Nanobody variants against a gammaproteobacterial DUF2489 domain-containing protein

Target sequence: MPYVPAPVIEKLYAFETMSLEQEKIAACEHAKALLNNNSLFIDRVTELSYIGNRIYGQCWETEFHVFGLIASEADHLPLEKVRPLCSKGFLEKSDKEVSELIDFYSQDVENACKAILSKFSNV

Starting nanobody (VHH) sequence: ELQLVESGGGLVQAGGSLTVSCAASGRTLRGFLMGWSRQAPGKERELVAGIMGRDNAYYADSVKGRFTISRDNAKNTLYLQMNSLKPEDTAMYYCAASGPSSDSSSGGKYVKYWGQGTQVTVSG

This is the structural model for those sequences.
């Protein structure tokens, strides 16, 4: 019995396990997007934290570390697909909190994104 | 500052179950990466399980399907439920957290905290 279970993370994706190469490509796509603007900030940071866990087994002390921190601080904030279910007042409060996270972590996020691109671009 | 204290270790027979706990004080665990590591005599410390935002958990291959990490932010406590224990699981189990320092304003924005460990011994 192959007891390498489909990890709970893979089931959150609701599709097949991505290859290591595909994970690195996805990380670079998210990193480029974050360096360009803050659209979908919480969604991209959350996904990068998952990618870091899948590449290294955990994101601690890797180029993905800061994304794990932000994802943990932001676990009460709505992902894009959940926003239509939220009240206007909750979204206004949430968006202020996202703006504060962006401001606080901006340099760390920029550094991490550049590290991802430097390490995984051309793979 | 954040302090971590493990408890719940002990002696258990192979095939048994045990829950270890990590009580945090000084700061809330919300916003921290949390994990359990273990170290057996003569071996390097090994990440066993981790948990981050949205209850996203990950496990070492050696414990998948047997161990479950969880946290209760209201009680400021991290748990590791260990089932189907084997003699190879014998180790000192450490709670770890990574997150912002209380005085972080520059290069120390996130630091790692360790507890003192709780011994788990599995007899065959």
């Amino acid at each position: 019995m192959p007891y390498v279970p489909a990890p709970v993370i893979e089931k959150l994706y609701a599709f097949e396990t991505m290859s290591l190469e595909q994970e690195k490509i996805a990380a670079c796509e998210h990193a480029k997007a974050l360096l360009n603007n803050n659209s979908l900030f919480i969604d991209r940071v959350t996904e990068l934290s998952y990618i870091g866990n899948r590449i290294y087994g955990q994101c601690w002390e890797t180029e993905f570390h800061v994304f794990g921190l932000i994802a943990s601080e932001a676990d009460h904030l709505p992902l894009e697909k959940v926003r239509p279910l939220c009240s206007k007042g909750f979204l206004e409060k949430s968006d202020k909190e996202v703006s504060e996270l962006i401001d606080f972590y901006s340099q760390d996020v920029e550094n991490a994104c550049k590290a991802i691109l430097s390490k995984f671009s051309n793979v | 500052e954040l302090q971590l204290v493990e408890s719940g270790g002990g002696l258990v027979q192979a095939g048994g179950s045990l829950t270890v706990s990590c009580a945090a004080s000084g700061r809330t665990l919300r916003g921290f990466l949390m994990g359990w590591s273990r170290q057996a005599p003569g071996k390097e410390r090994e990440l066993v399980a981790g948990i981050m935002g949205r209850d996203n958990a990950y496990y070492a291959d050696s414990v998948k399907g047997r161990f479950t990490i969880s946290r209760d932010n209201a009680k400021n406590t991290l748990y590791l439920q260990m089932n189907s224990l084997k003699p190879e699981d014998t180790a000192m189990y450490y709670c770890a957290a990574s997150g912002p320092s209380s005085d972080s304003s520059s290069g120390g924005k996130y630091v790692k905290y360790w507890g003192q460990g709780t011994q788990v011994t599995v007899s065959g």

The site on this DUF2489 domain-containing protein spans helices and loops. At the start, binder Leu33 lies against target Cys59, Trp60, Gly68 and Leu69, while binder Arg30, Arg54 and Arg71 meet the stretch around target Asp75. Residues are numbered sequentially along each chain, without an antibody numbering scheme. All structures and binding changes are computed rather than measured in the lab. Each trial modifies the working design, the best so far.

In trial 1, the Arg30→Glu, Leu33→Thr variant is predicted to engage the target far less strongly than the starting design. In CDR1, Arg30 hydrogen-bonds to target His76, and Leu33 covers a largely nonpolar patch. The variant cannot be placed reliably, but an acid near target Asp75 and a smaller, more polar residue on that patch are both plausible liabilities. Neither swap is kept.

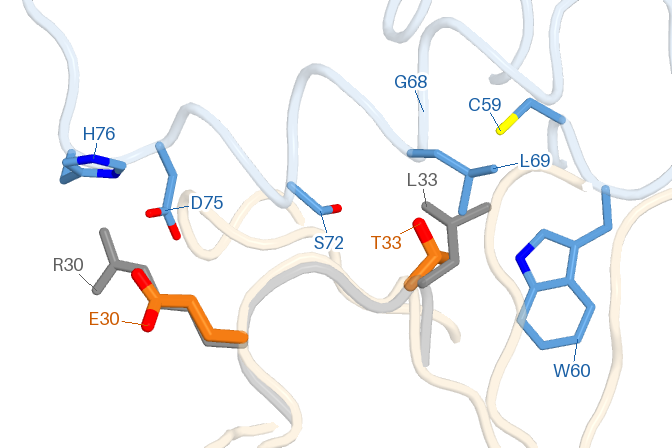
Arg30→Glu and Leu33→Thr laid onto the earlier pose, with old side chains gray, new ones orange, and target residues, including Trp60, Leu69 and His76, blue. Only one of the repeated predictions is pictured each time, with dashes for its possible hydrogen bonds; the text follows the consensus of the predictions, so the two can differ.

In trial 2, Leu33→Trp with Ala96→Phe loses to the working design on predicted affinity. Leu33 and CDR3's Ala96 both touch target Trp60. Two aromatic replacements may crowd that ring, although no dependable model of the complex is available to show it. The pair is dropped.

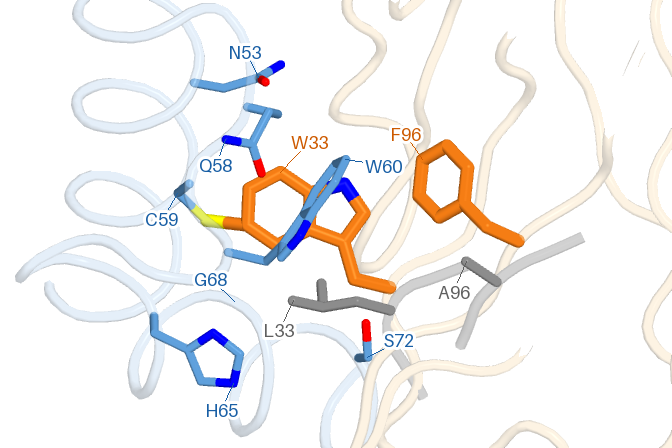
Leu33→Trp and Ala96→Phe near target Cys59, Trp60, His65 and Gly68.

Carrying Leu33→Glu and Asn56→Ser in trial 3, the binder forms a much weaker predicted interaction, and the working design stands. The variant's position on the target is uncertain. Burying a charge beside target Trp60 and Leu69 would probably be costly, and the shorter serine in CDR2 might lose Asn56's contact with target Tyr50.

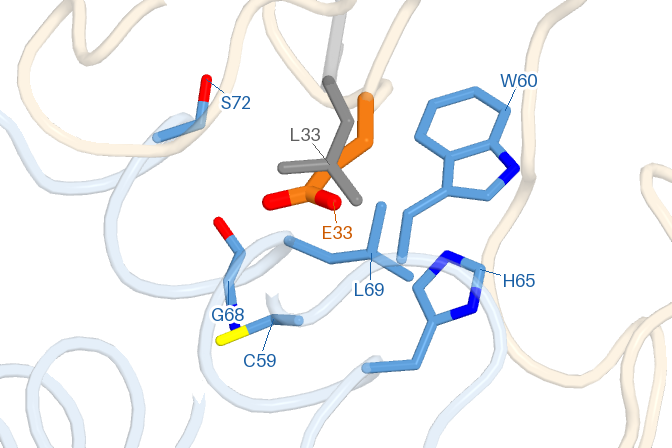
Leu33→Glu among target Cys59, Trp60, Gly68 and Leu69.

The trial 4 variant, Tyr110→Val with Lys112→Trp, is modelled as a poorer binder and is set aside. In CDR3, Tyr110 rests on target His65 and Leu69, while Lys112 touches target Trp60 and forms a salt bridge with Glu61. The new contacts are unresolved, but valine has less reach and tryptophan cannot supply the charge.

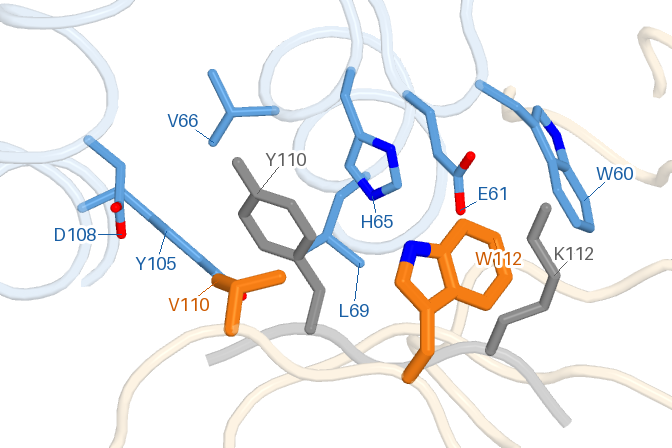
Tyr110→Val and Lys112→Trp beside target Trp60, Glu61, His65 and Leu69.

Trial 5 combines Gly31→Lys with Tyr110→Gln, and the computed effect on binding is favorable. Gly31 only grazes the target, whereas Lys31 lies against target Glu73, bringing positive charge to an acidic stretch. Gln110 keeps target Leu69 and trades His65 for Val66, and framework Leu47 gains contact with target Trp60. The lysine is a plausible contributor, but the two effects are not separated. Both swaps enter the working design.

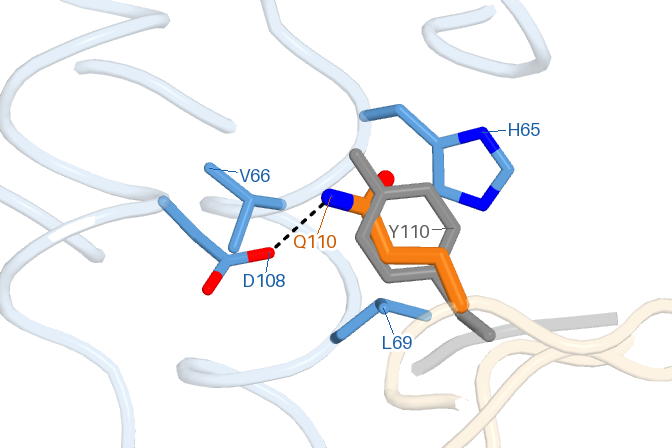
Tyr110→Gln with target His65, Val66, Leu69 and Asp108.

In trial 6, the Met52→Ala, Tyr58→Gly variant is predicted to engage the target far more strongly than the working design. In CDR2, position 52 exchanges target Ser49 and Tyr50 for Gly68, and position 58 nearly loses touch with target Asn53, Gly57 and Gln58. Elsewhere, binder Lys31 gains hydrogen bonds to target His76 and the Glu73 backbone, and binder Leu33 reaches target His65. Losses include the salt bridge from binder Arg71 to target Asp75. Removing bulk may let neighboring loops settle more favorably. Both swaps are carried forward.

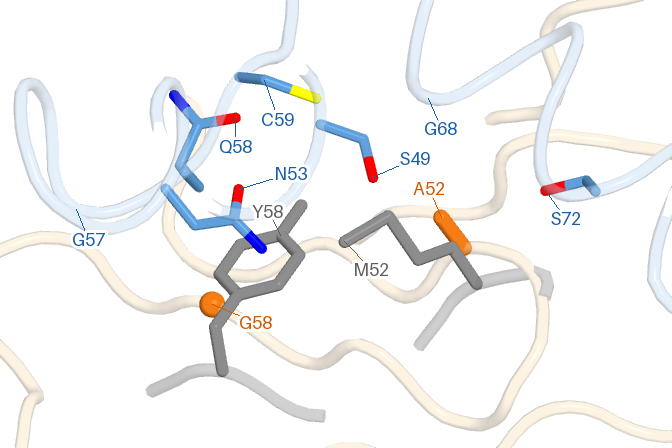
Met52→Ala and Tyr58→Gly near target Ser49, Asn53, Gln58 and Gly68.

Against the working design, trial 7's Arg30→Ser, Lys31→Gln variant loses heavily on predicted affinity. Arg30 by now forms a salt bridge with target Asp75, and Lys31 engages target Glu73 and His76. No trustworthy pose emerges, but removing both positive charges probably spoils the match to this acidic stretch. Both basic residues stay.

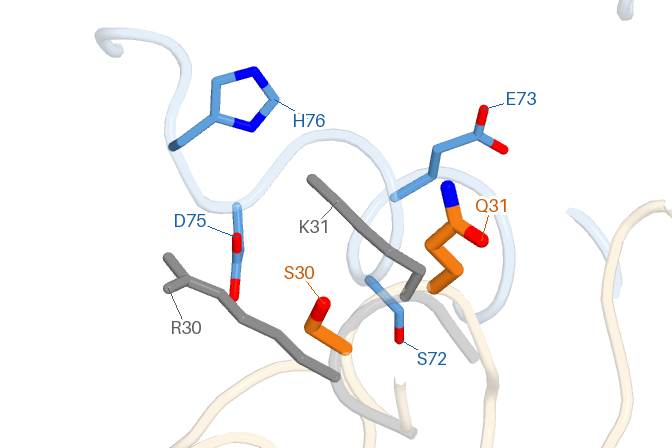
Arg30→Ser and Lys31→Gln laid onto the earlier pose, beside target Glu73, Asp75 and His76.

Carrying Gln110→Tyr and Lys112→Thr in trial 8, the binder forms a stronger predicted interaction than the working design does. Gln110 now touches only target Leu69, whereas the restored tyrosine spans target His65, Val66, Leu69 and Asp108. Thr112 stays against target Trp60 but gives up the Glu61 salt bridge. The ring's broader coverage may outweigh that loss, or threonine may itself fit better. Both swaps are adopted.

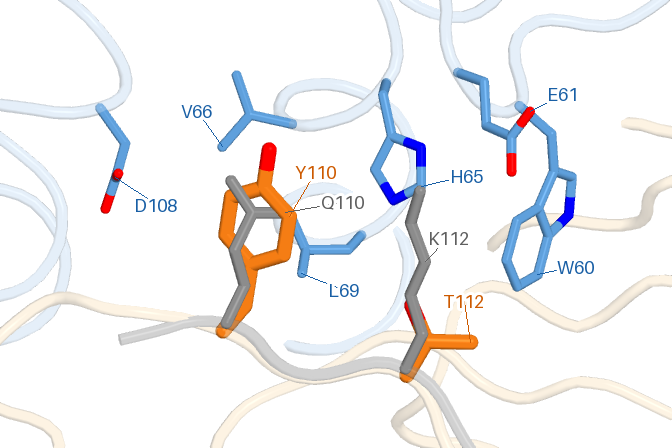
Gln110→Tyr and Lys112→Thr with target Trp60, Glu61, His65, Leu69 and Asp108.

The trial 9 variant, Arg54→Met with Tyr110→Gly, is modelled as a severely compromised binder. In CDR2, Arg54 hydrogen-bonds to the backbone of target Ala74 and Leu77 and lies against Asp75 and Leu79. Methionine cannot donate those bonds, and glycine has nothing to replace the tyrosine ring. Neither holds a consistent contact, and binder Pro100 also loses target Phe104. The working design is unchanged.

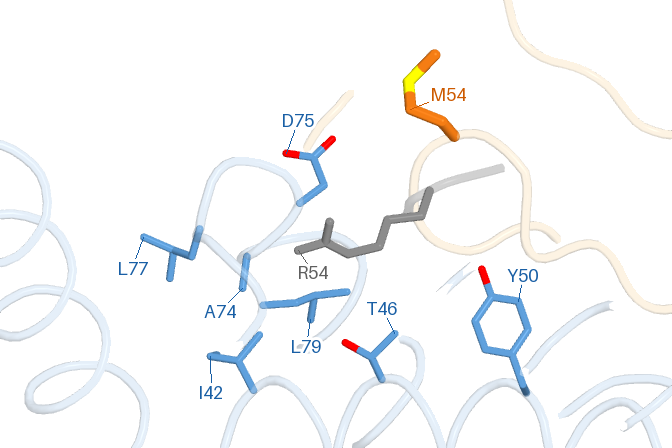
Arg54→Met near target Ala74, Asp75, Leu77 and Leu79.

Trial 10 pairs Pro100→Trp with Tyr110→Arg, and the computed effect is unfavorable. Pro100 in CDR3 touches target Glu73 and Phe104; tryptophan instead meets target Leu69, Phe104 and Tyr105, hydrogen-bonding to the last. Arg110 retains target His65 and Leu69 but loses Val66 and Asp108. The tryptophan's new contacts may fail to repay the loss of tyrosine's coverage or proline's rigidity. Neither swap is retained.

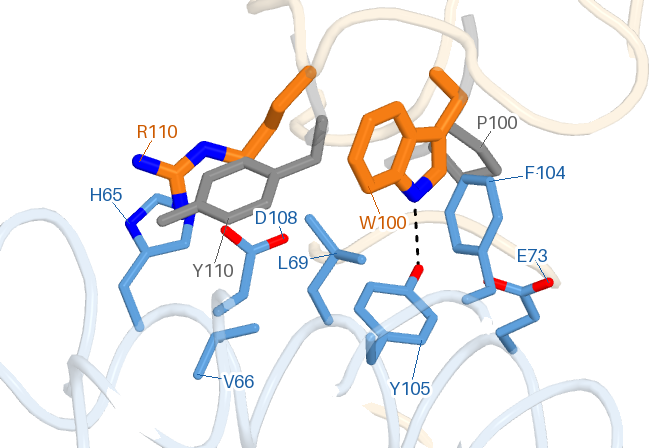
Pro100→Trp and Tyr110→Arg beside target His65, Leu69, Phe104 and Tyr105.

In trial 11, the Gly53→His, Asn56→Met variant is expected to engage the target far less strongly than the working design, and is discarded. His53 preserves glycine's backbone hydrogen bond to target Ser72 and adds contacts, including a hydrogen bond to Ser49. Met56 still touches target Tyr50 but loses asparagine's hydrogen bonds to Ser49 and Asn53. Binder Phe32 also loses its backbone bond to target Ser72, suggesting that the added bulk unsettles CDR1.

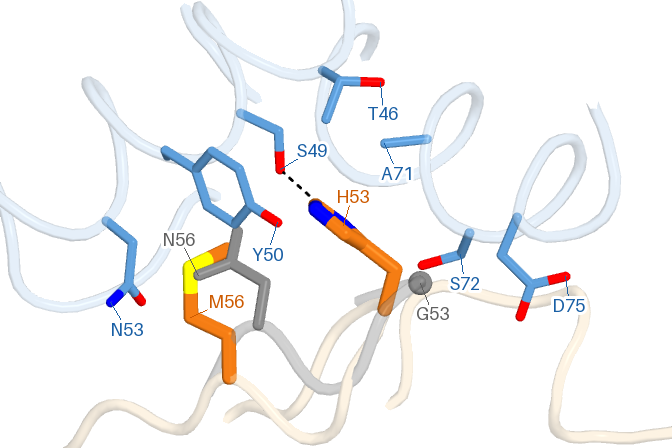
Gly53→His and Asn56→Met with target Ser49, Tyr50, Asn53 and Ser72.

In trial 12, Ala96→Met with Pro100→Met roughly ties the working design on predicted affinity. Position 96 remains against target Trp60, while position 100 keeps target Phe104 and exchanges Glu73 for Tyr105. The flexible methionines seem to be accommodated without net benefit, and are not carried forward.

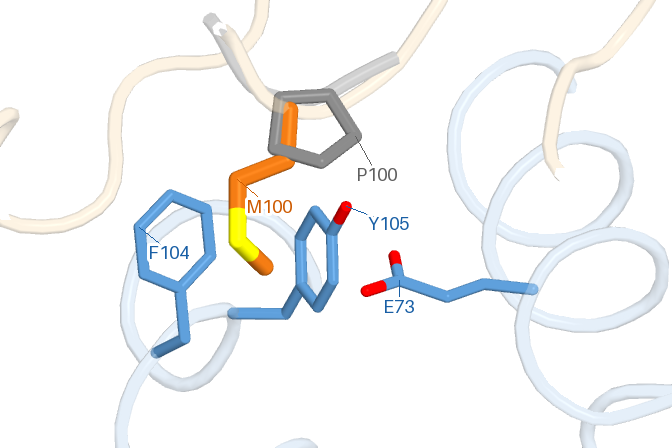
Pro100→Met near target Glu73, Phe104 and Tyr105.

Carrying Met34→Val and Gly50→Trp in trial 13, the binder forms a far weaker predicted interaction, so both swaps are dropped. Where Gly50 hardly reaches the target, Trp50 hydrogen-bonds to target Asn53 and touches Gly57 and Gln58. However, binder positions 34 and 32 lose their backbone hydrogen bonds to target Trp60 and Ser72, respectively. Either the large ring or the branched valine could be displacing CDR1.

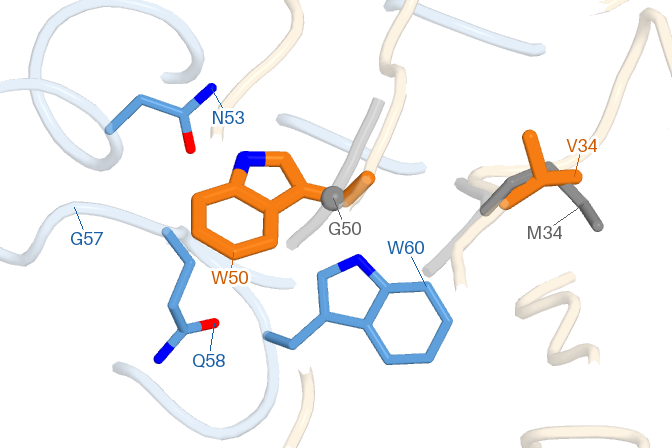
Met34→Val and Gly50→Trp beside target Asn53, Gly57, Gln58 and Trp60.

The trial 14 variant, Arg54→Pro with Tyr110→Thr, is modelled as a weaker binder than the working design. Proline keeps none of arginine's contacts, and threonine reaches only target Leu69. The backbone hydrogen bond to target Ser72 passes from binder Gly53 to Ala52, and binder Arg30 adds another, apparently without making up the deficit. The pair is not kept.

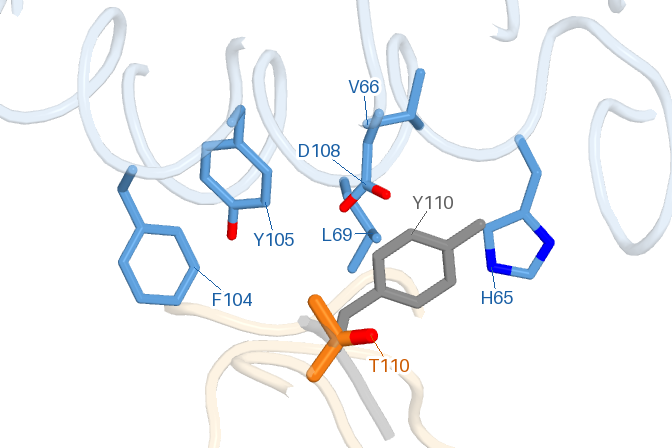
Tyr110→Thr with target His65, Val66, Leu69 and Asp108.

Trial 15 combines Ala96→Val with Gly108→Leu, and the computed effect is about neutral. Val96 touches target Trp60 as alanine does. Binder Gly108 only skims target Phe104 and Asp108, and leucine finds no lasting contact. Binder Lys109 takes over from Pro100 at target Phe104, while binder Tyr110 loses target His65, so gains and losses may cancel. The working design stands.

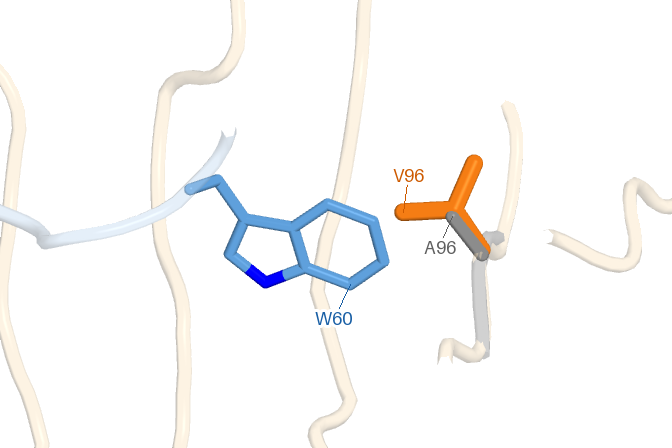
Ala96→Val beside target Trp60.

The best design overall comes from trial 8 and is predicted to bind far more strongly than the start. It carries Gly31→Lys, Met52→Ala, Tyr58→Gly and Lys112→Thr, with position 110 back to tyrosine.

Final sequence: ELQLVESGGGLVQAGGSLTVSCAASGRTLRKFLMGWSRQAPGKERELVAGIAGRDNAGYADSVKGRFTISRDNAKNTLYLQMNSLKPEDTAMYYCAASGPSSDSSSGGKYVTYWGQGTQVTVSG

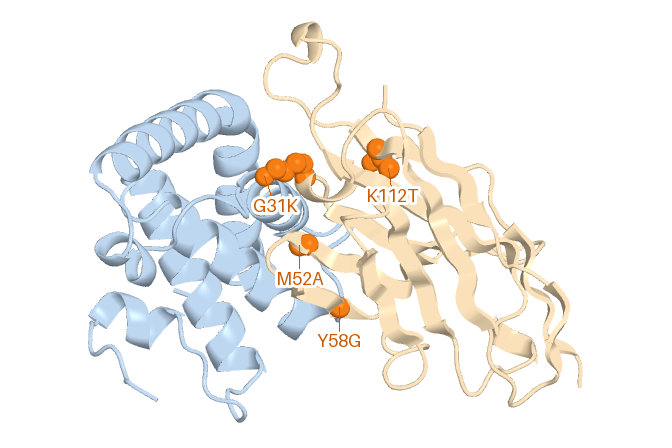
The final complex, with the target pale blue, the binder pale orange and the side chains that differ from the start as orange spheres.

The predictions favor a binder with basic side chains at 30, 31 and 54, facing the target's acidic Glu73 and Asp75 and the adjoining backbone. They favor a medium-sized nonpolar residue, leucine, at 33 against target Trp60 and Leu69, hydrogen-bonding asparagine at 56, and tyrosine at 110, although glutamine there also appears in an improved variant. Small residues at binder positions 50, 52, 53 and 58 seem to let CDR1 and CDR2 seat well. Position 96 accepts alanine, valine or methionine, and threonine serves at 112 without a salt bridge.

Because every swap is tested in a pair, these single-position preferences remain inferences. The predictions argue against removing the basic groups at 30, 31 and 54, placing polar or oversized residues at 33, cutting 110 down to a small side chain, and adding CDR2 bulk that gains local contacts at the expense of CDR1's backbone hydrogen bonds.